# A nanobody against a helical face of a DUF4286 protein

The starting design is a nanobody whose binding loops, CDR1, CDR2 and CDR3, rest against helices of a DUF4286 domain-containing protein from the Microgenomates group. All structures and binding effects here are computed, not measured.

Target sequence: MKVLQWSMTIPNNKEQAFIKWFDEFAGPTLEGFGAKKHELHKVEDKQIIGRQTLEKNRFIERVYFEDSFNLPDYFTNVKNNSEAHKLSQSYEEIFGATDIELRILVSP

Starting binder: EVQLVESGGGLVQPGGSLRLSCAASGFDIWWAVQSWVRQAPGKGLEWIGRITSSININYNPSLKSLVTISRDNSKNTLYLQMNSLRAEDTATYYCATRSYEDDDPDKYYWGQGTTVTVSS

Backbone model:
């Protein structure tokens, strides 16, 4: 599996709306674009091991693709799709997401 | 100001078809989840289905073969197509909307409803 892992901070007052939106809209839409699975996780504020951070309301989104999936073609196609563009804009414009990071996870 | 105005109701013969509309203003339906709900005379509310995108539509299983939900983002309008109508489909039909632009995930806006009467 190839995994797009997004991480972001969501303001407290947007958290419940964001979770519900992801479940009802963003996740299913990403599966319609070719993802096999989507997940959303909230990071616990309490650090168990490692340096304690000031981050609060941190979320991790994982979107799973088959190894044969062409991610470069996917990124090119979503740039040209107005609904995908609106989806990507919603994180910041509607939910106030900050410190947005994207990592691609692959099988070793 | 959020407003929802349903239209397209009226009298129809059994076996007929109707398309209901819900025109929205004060928000962009792209940022919203929208539902159709109906209430037959003297009965409770019955959920018909919801839409968040053209590829993300969920229906009440008992109504799925009879209805189609769609929307046109350029007209900011939600639609309900109903086919093969029966007397028991006589009801007031409402659209209900929750905007993701609102911080409250439980805040719903409702239209005034449009009445469909299926009768010979």
């Amino acid at each position: 599996m190839k995994v797009l892992q997004w991480s972001m901070t969501i303001p407290n007052n947007k958290e419940q709306a964001f979770i519900k939106w992801f479940d009802e809209f963003a996740g299913p839409t990403l599966e319609g674009f070719g993802a096999k699975k989507h997940e959303l996780h909230k990071v616990e504020d309490k650090q168990i091991i490692g340096r304690q951070t000031l981050e609060k309301n941190r979320f991790i989104e994982r979107v799973y693709f088959e190894d044969s999936f062409n991610l470069p073609d996917y990124f090119t196609n979503v740039k040209n799709n107005s609904e995908a563009h609106k989806l990507s804009q919603s994180y910041e414009e509607i939910f106030g997401a900050t410190d947005i990071e994207l990592r691609i996870l692959v099988s070793p | 100001e959020v407003q929802l105005v349903e239209s397209g109701g009226g009298l129809v013969q059994p076996g007929g078809s109707l398309r209901l509309s819900c025109a929205a203003s004060g928000f962009d339906i792209w940022w919203a989840v929208q539902s159709w709900v109906r209430q037959a005379p003297g009965k409770g509310l019955e959920w018909i289905g919801r839409i968040t995108s053209s590829i993300n539509i969920n229906y009440n299983p008992s109504l799925k073969s009879l209805v189609t939900i769609s929307r046109d983002n350029s007209k900011n309008t939600l639609y309900l197509q109903m086919n093969s109508l029966r007397a028991e489909d006589t009801a007031t039909y409402y659209c209900a909307t929750r905007s993701y632009e609102d911080d409250d995930p439980d805040k719903y806006y409702w239209g005034q409803g449009t009445t469909v009467t299926v009768s010979s």

Numbering runs sequentially along each chain rather than following an antibody scheme. In CDR1, Trp30 lies against target Glu83 and Lys86, and Trp31 against target Lys86, Ser90 and Ile94. In CDR2, Thr52 touches target Phe25, while the binder's Arg50 and Asn56 engage target Glu24.

In CDR3, Arg98 forms a salt bridge with that same glutamate, and Tyr100 hydrogen-bonds to it while resting on target Trp21 and Phe95. Binder Asp103 and Asp106 pair with target Lys14 and Lys20, respectively.

Each variant edits the baseline, meaning the best binder so far, and is compared with it. Edits carry forward only when a variant becomes the baseline.

## Around target Glu24 and Glu83

Changing arginine 98 to glutamine pushes predicted binding downward. The arginine pairs with target Glu24, despite lying near the positive target Lys20. Neutral glutamine cannot form that salt bridge, a plausible cause, though the variant has no reliable pose to inspect.

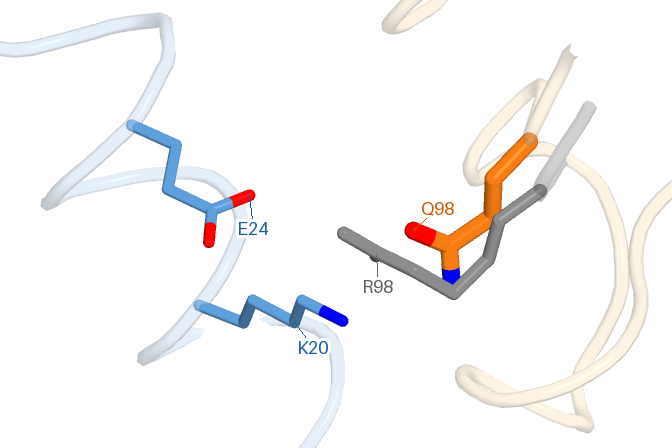
Arginine 98 to glutamine beside target Lys20 and Glu24, with the old side chain gray, the new orange and target residues blue. Dashes in these pictures mark polar contacts in a single prediction; the discussion ignores those that don't recur across predictions.

Editing threonine 52 to isoleucine with serine 54 to arginine likely favors complex formation strongly. In CDR2, the more hydrophobic Ile52 keeps threonine's contact with target Phe25 and also reaches target Glu24. Arg54 forms a salt bridge with target Glu83, which serine only grazes. Either edit could be responsible, and both enter the baseline.

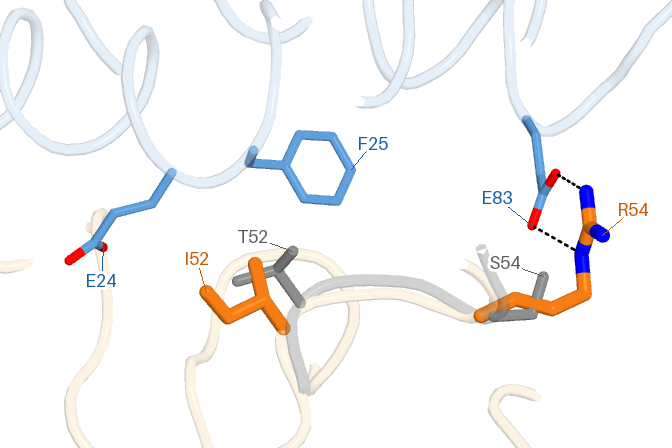
Threonine 52 to isoleucine and serine 54 to arginine, with target Glu24, Phe25 and Glu83.

Relative to the baseline, tryptophan 30 to phenylalanine with tryptophan 31 to aspartate greatly weakens the predicted association. These CDR1 rings cover target Phe25, Glu83, Lys86, Ser90 and Ile94, and the variant cannot be placed confidently. Lost aromatic surface may be why, but neither edit is isolated.

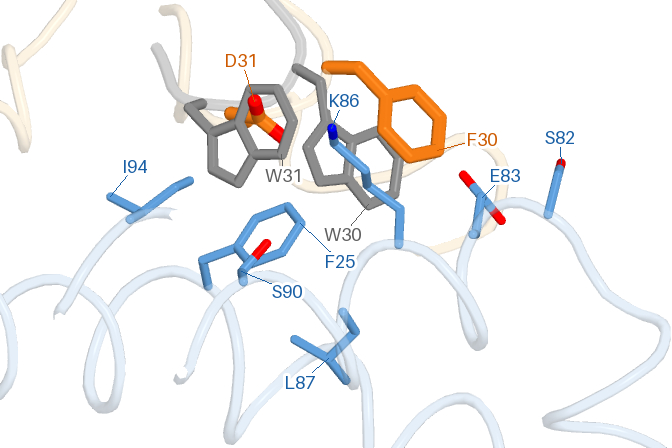
Tryptophan 30 to phenylalanine and tryptophan 31 to aspartate, near target Phe25, Lys86 and Ile94.

If arginine 54 is changed to glutamine, binding is likely to be much better. The salt bridge to target Glu83 disappears, and glutamine makes no lasting contact. However, binder Trp30 gains a hydrogen bond to target Glu83 and contact with target Leu87, while binder Tyr100 reaches target Lys20. The benefit may be indirect, letting other residues settle. Gln54 joins the baseline.

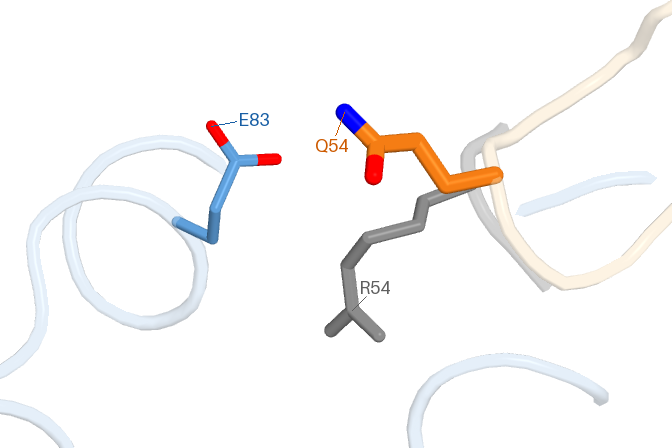
Arginine 54 to glutamine, with target Glu83.

## Along CDR3

Changing arginine 98 to serine pushes predicted binding sharply downward. Serine is short and uncharged, and no dependable pose emerges. As with glutamine here, the missing salt bridge to target Glu24 is a likely explanation.

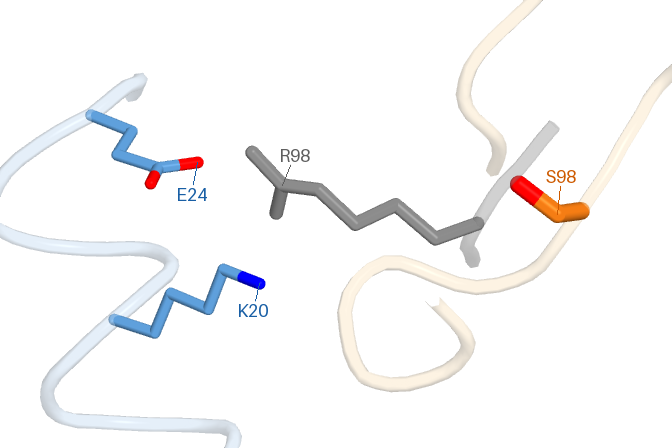
Arginine 98 to serine, with target Lys20 and Glu24.

Editing aspartate 103 to tyrosine likely disfavors complex formation strongly. Aspartate hydrogen-bonds to target Asn13 and pairs with target Lys14. Tyrosine touches both but makes neither bond, and binder Glu101 loses its backbone hydrogen bond to that lysine. Bulk seems a poor substitute for charge.

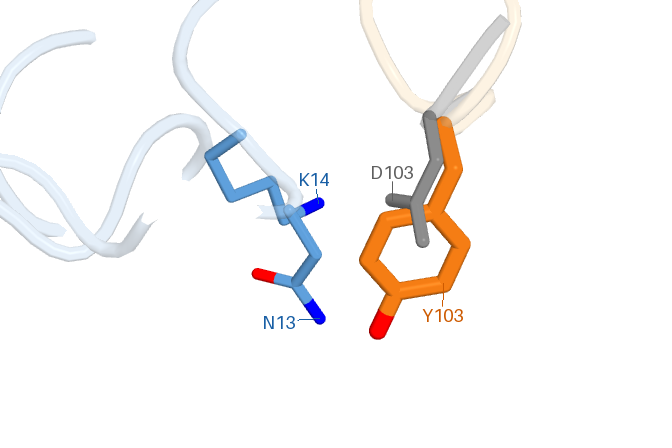
Aspartate 103 to tyrosine, with target Asn13 and Lys14.

Against the baseline, aspartate 103 to threonine with proline 105 to tryptophan greatly weakens the modelled association. Thr103 has no steady hold on the target. Where proline lies across target Gln16, Ala17 and Lys20, tryptophan meets only the lysine. Either loss could matter.

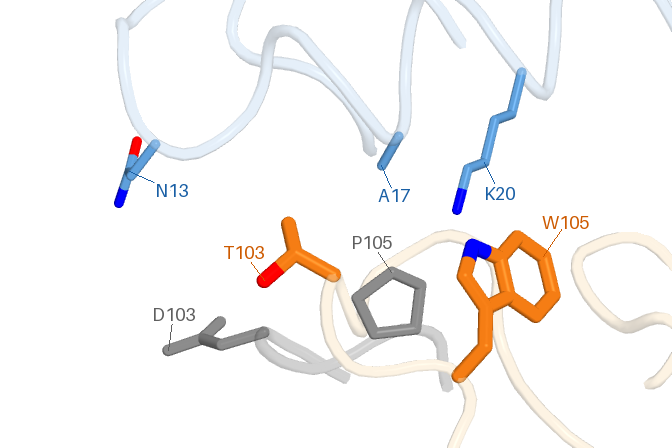
Aspartate 103 to threonine and proline 105 to tryptophan near target Asn13, Ala17 and Lys20, with the old binder overlaid on the new pose.

If tyrosine 100 is changed to leucine, binding is likely to be much poorer. Tyrosine fits against target Lys20, Trp21 and Phe95 and hydrogen-bonds to target Glu24. Leucine offers neither ring nor hydroxyl, which may explain why the variant's placement is uncertain.

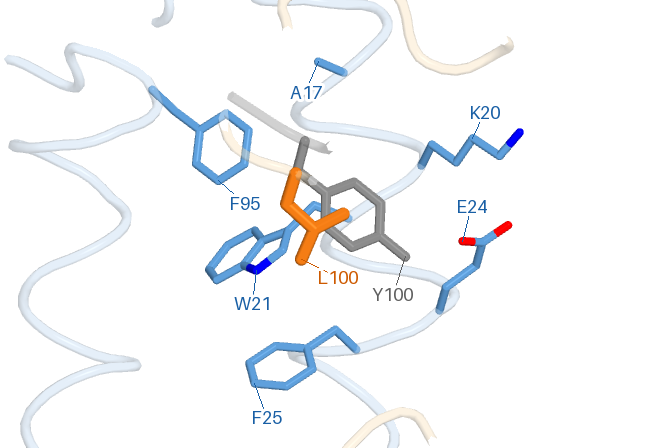
Tyrosine 100 to leucine, with target Lys20, Trp21, Glu24 and Phe95.

Shortening glutamate 101 to aspartate drives predicted binding far down. Contact with target Ile94 survives, but the backbone hydrogen bond to target Lys14 goes, as does binder Asp103's bond to target Asn13. Since the charge is unchanged, loop geometry may be the cause.

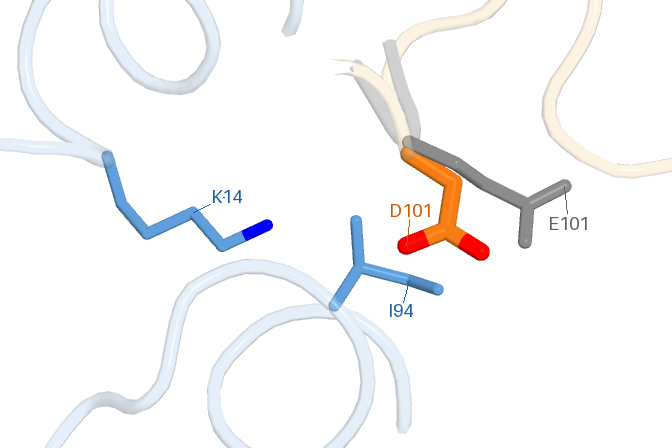
Glutamate 101 to aspartate, with target Lys14 and Ile94.

## CDR1 and CDR2 beside target Lys86 and Phe25

Editing aspartate 28 to arginine likely disfavors complex formation by a wide margin. Aspartate forms a salt bridge with target Lys86, whereas arginine merely brushes target Ile94. Binder Trp30 also leaves target Phe25 and Glu83. New hydrogen bonds elsewhere apparently cannot offset the charge reversal.

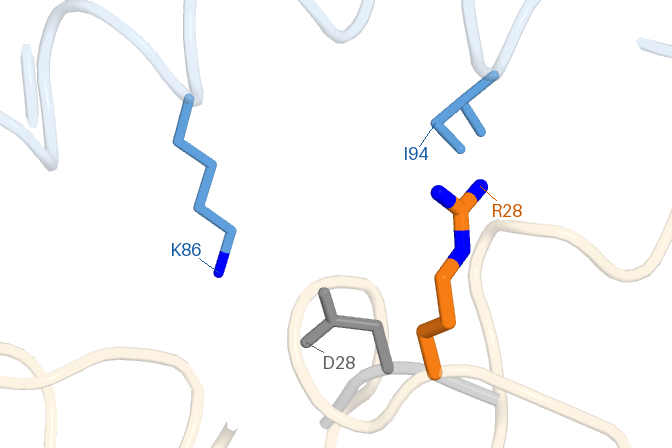
Aspartate 28 to arginine, with target Lys86 and Ile94.

Relative to the baseline, tryptophan 31 to leucine weakens the predicted association. Leucine still touches target Ile94 but gives up target Lys86 and Ser90, including a hydrogen bond to the serine. Hydrophobicity alone seems to do only part of this position's job.

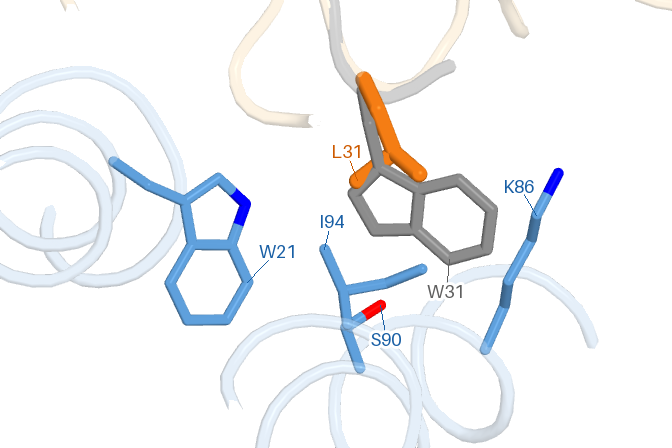
Tryptophan 31 to leucine, with target Lys86, Ser90 and Ile94.

If tryptophan 30 is changed to aspartate, binding is likely to be far poorer. Packing against target Phe25, Glu83 and Leu87 vanishes, and a negative charge now sits near that glutamate. Asp30 pairs with target Lys86, but binder Asp28 loses its own bridge there, so the exchange probably gains little.

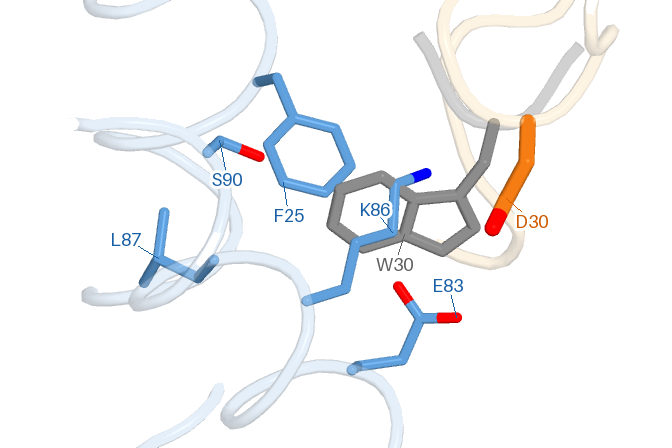
Tryptophan 30 to aspartate, with target Phe25, Glu83, Lys86 and Leu87.

Together, aspartate 28 to asparagine and serine 53 to aspartate push predicted binding steeply downward. Neutral Asn28 loses the salt bridge to target Lys86. In CDR2, Asp53 keeps serine's contact with target Phe25 but presses against the like-charged target Glu83. Both changes look electrostatically costly.

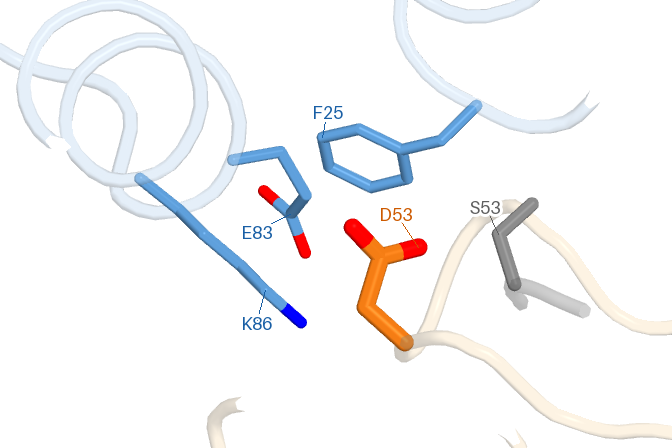
Serine 53 to aspartate in the paired variant, with target Phe25, Glu83 and Lys86.

On its own, serine 53 to aspartate likely disfavors complex formation strongly. It still touches target Phe25, but binder Trp30 loses that ring and binder Asp28 loses its bridge to target Lys86. This edit is thus sufficient for a large predicted loss, perhaps by disturbing neighboring CDR1.

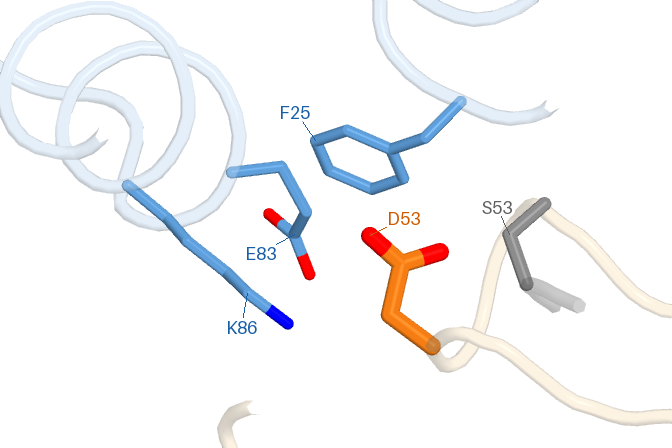
Serine 53 to aspartate alone, with target Phe25, Glu83 and Lys86.

Compared with the baseline, isoleucine 52 to lysine with serine 53 to leucine greatly weakens the computed association. Both original residues lie against target Phe25, and the variant finds no convincing pose. Charge beside that ring, extra bulk or both could be responsible.

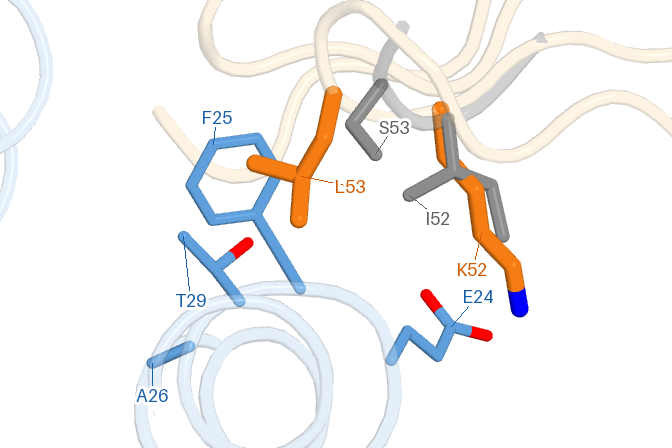
Isoleucine 52 to lysine and serine 53 to leucine, overlaid on the baseline pose near target Glu24 and Phe25.

## The surface around target Trp21 and Ile94

If glutamate 101 is changed to leucine, binding is likely to be much poorer. Like aspartate here, leucine keeps contact with target Ile94 but lacks the backbone hydrogen bond to target Lys14. Binder Trp31 also loses its bond to target Ser90. Glutamate may support CDR3's shape, though the contacts do not show how.

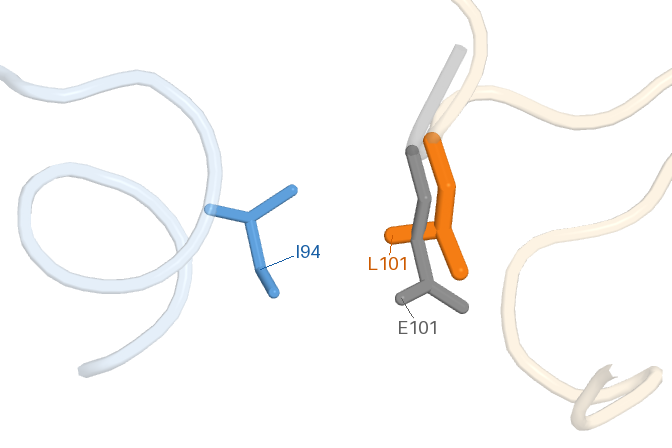
Glutamate 101 to leucine, with target Ile94.

Combining arginine 98 to tyrosine with tyrosine 100 to phenylalanine sends predicted binding sharply downward. The pair removes both the charge and the hydroxyl that CDR3 offers target Glu24, and no trustworthy pose results. The hydroxyl's own contribution cannot be separated out.

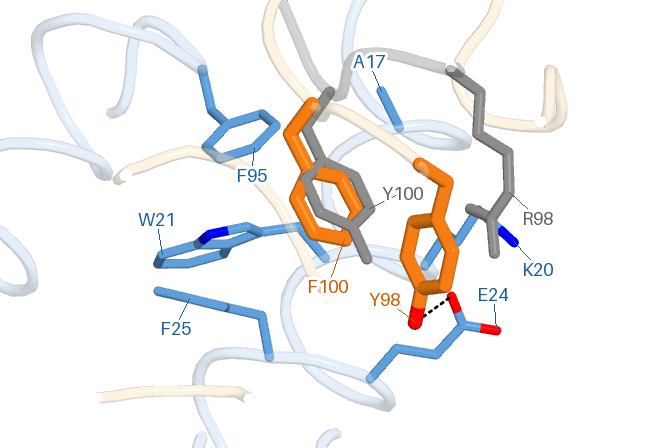
Arginine 98 to tyrosine and tyrosine 100 to phenylalanine, with target Trp21, Glu24 and Phe95.

Editing tryptophan 31 to tyrosine likely favors complex formation. Unlike leucine, tyrosine retains contact with target Lys86, Ser90 and Ile94 and the hydrogen bond to the serine. Elsewhere, binder Trp30 loses its hydrogen bond to target Glu83, and binder Glu101 leaves target Ile94. The smaller polar ring may fit more easily, but the contacts do not explain the gain. Tyr31 enters the baseline.

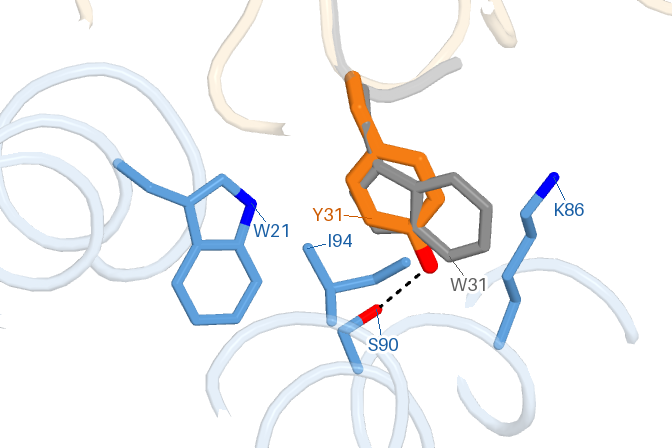
Tryptophan 31 to tyrosine, with target Lys86, Ser90 and Ile94.

Relative to the baseline, tyrosine 100 to valine with proline 105 to threonine greatly weakens the predicted association. The variant has no reliable placement. Valine probably cannot span target Trp21, Glu24 and Phe95 as tyrosine does, and losing proline may loosen the loop over target Ala17. Neither effect is isolated.

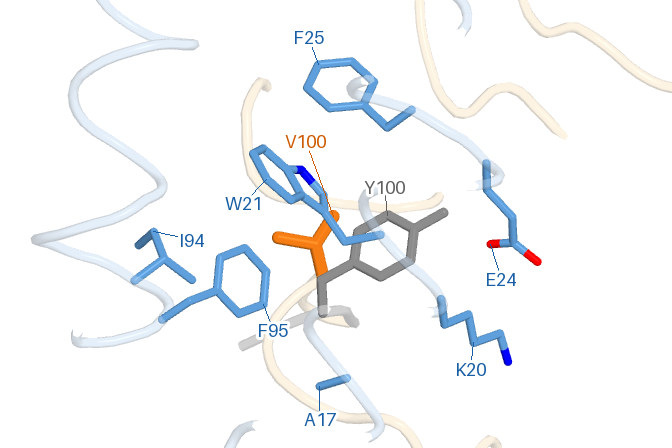
Tyrosine 100 to valine, with target Trp21, Glu24 and Phe95.

## The interface as a whole

The best design overall carries threonine 52 to isoleucine, serine 54 to glutamine and tryptophan 31 to tyrosine. Its interface is confidently modelled, and it is predicted to bind far better than the start.

Final binder: EVQLVESGGGLVQPGGSLRLSCAASGFDIWYAVQSWVRQAPGKGLEWIGRIISQININYNPSLKSLVTISRDNSKNTLYLQMNSLRAEDTATYYCATRSYEDDDPDKYYWGQGTTVTVSS

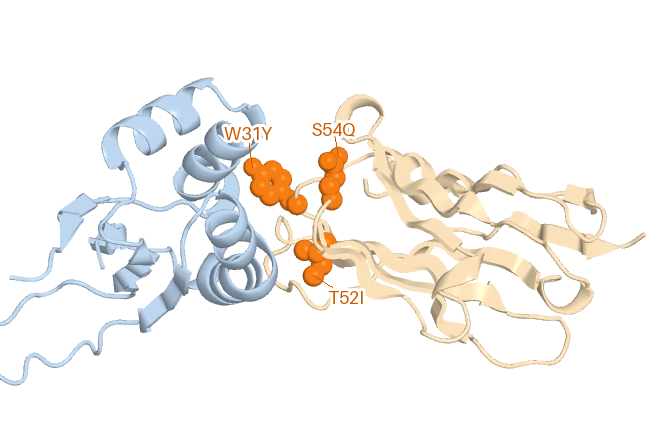
The final complex, with the target pale blue, the binder pale orange and side chains that differ from the start as orange spheres.

In CDR3, the predictions favor Arg98 and Tyr100 converging on target Glu24, with the tyrosine ring against target Trp21 and Phe95. They also favor keeping binder Glu101 and a negative charge at position 103, near target Lys14. Binder Pro105 and Asp106 meet target Lys20, though neither is tested alone.

In CDR1, they favor an acid at position 28 facing target Lys86, tryptophan at 30, and a hydrogen-bonding aromatic at 31, preferably tyrosine. In CDR2, the preferred combination is hydrophobic Ile52 and small, neutral Ser53 against target Phe25, with glutamine rather than arginine at binder position 54.

The predictions argue against removing charge partners for target Lys14, Glu24 or Lys86, placing acids near target Glu83, and trading the binder's interface rings for smaller, nonaromatic side chains.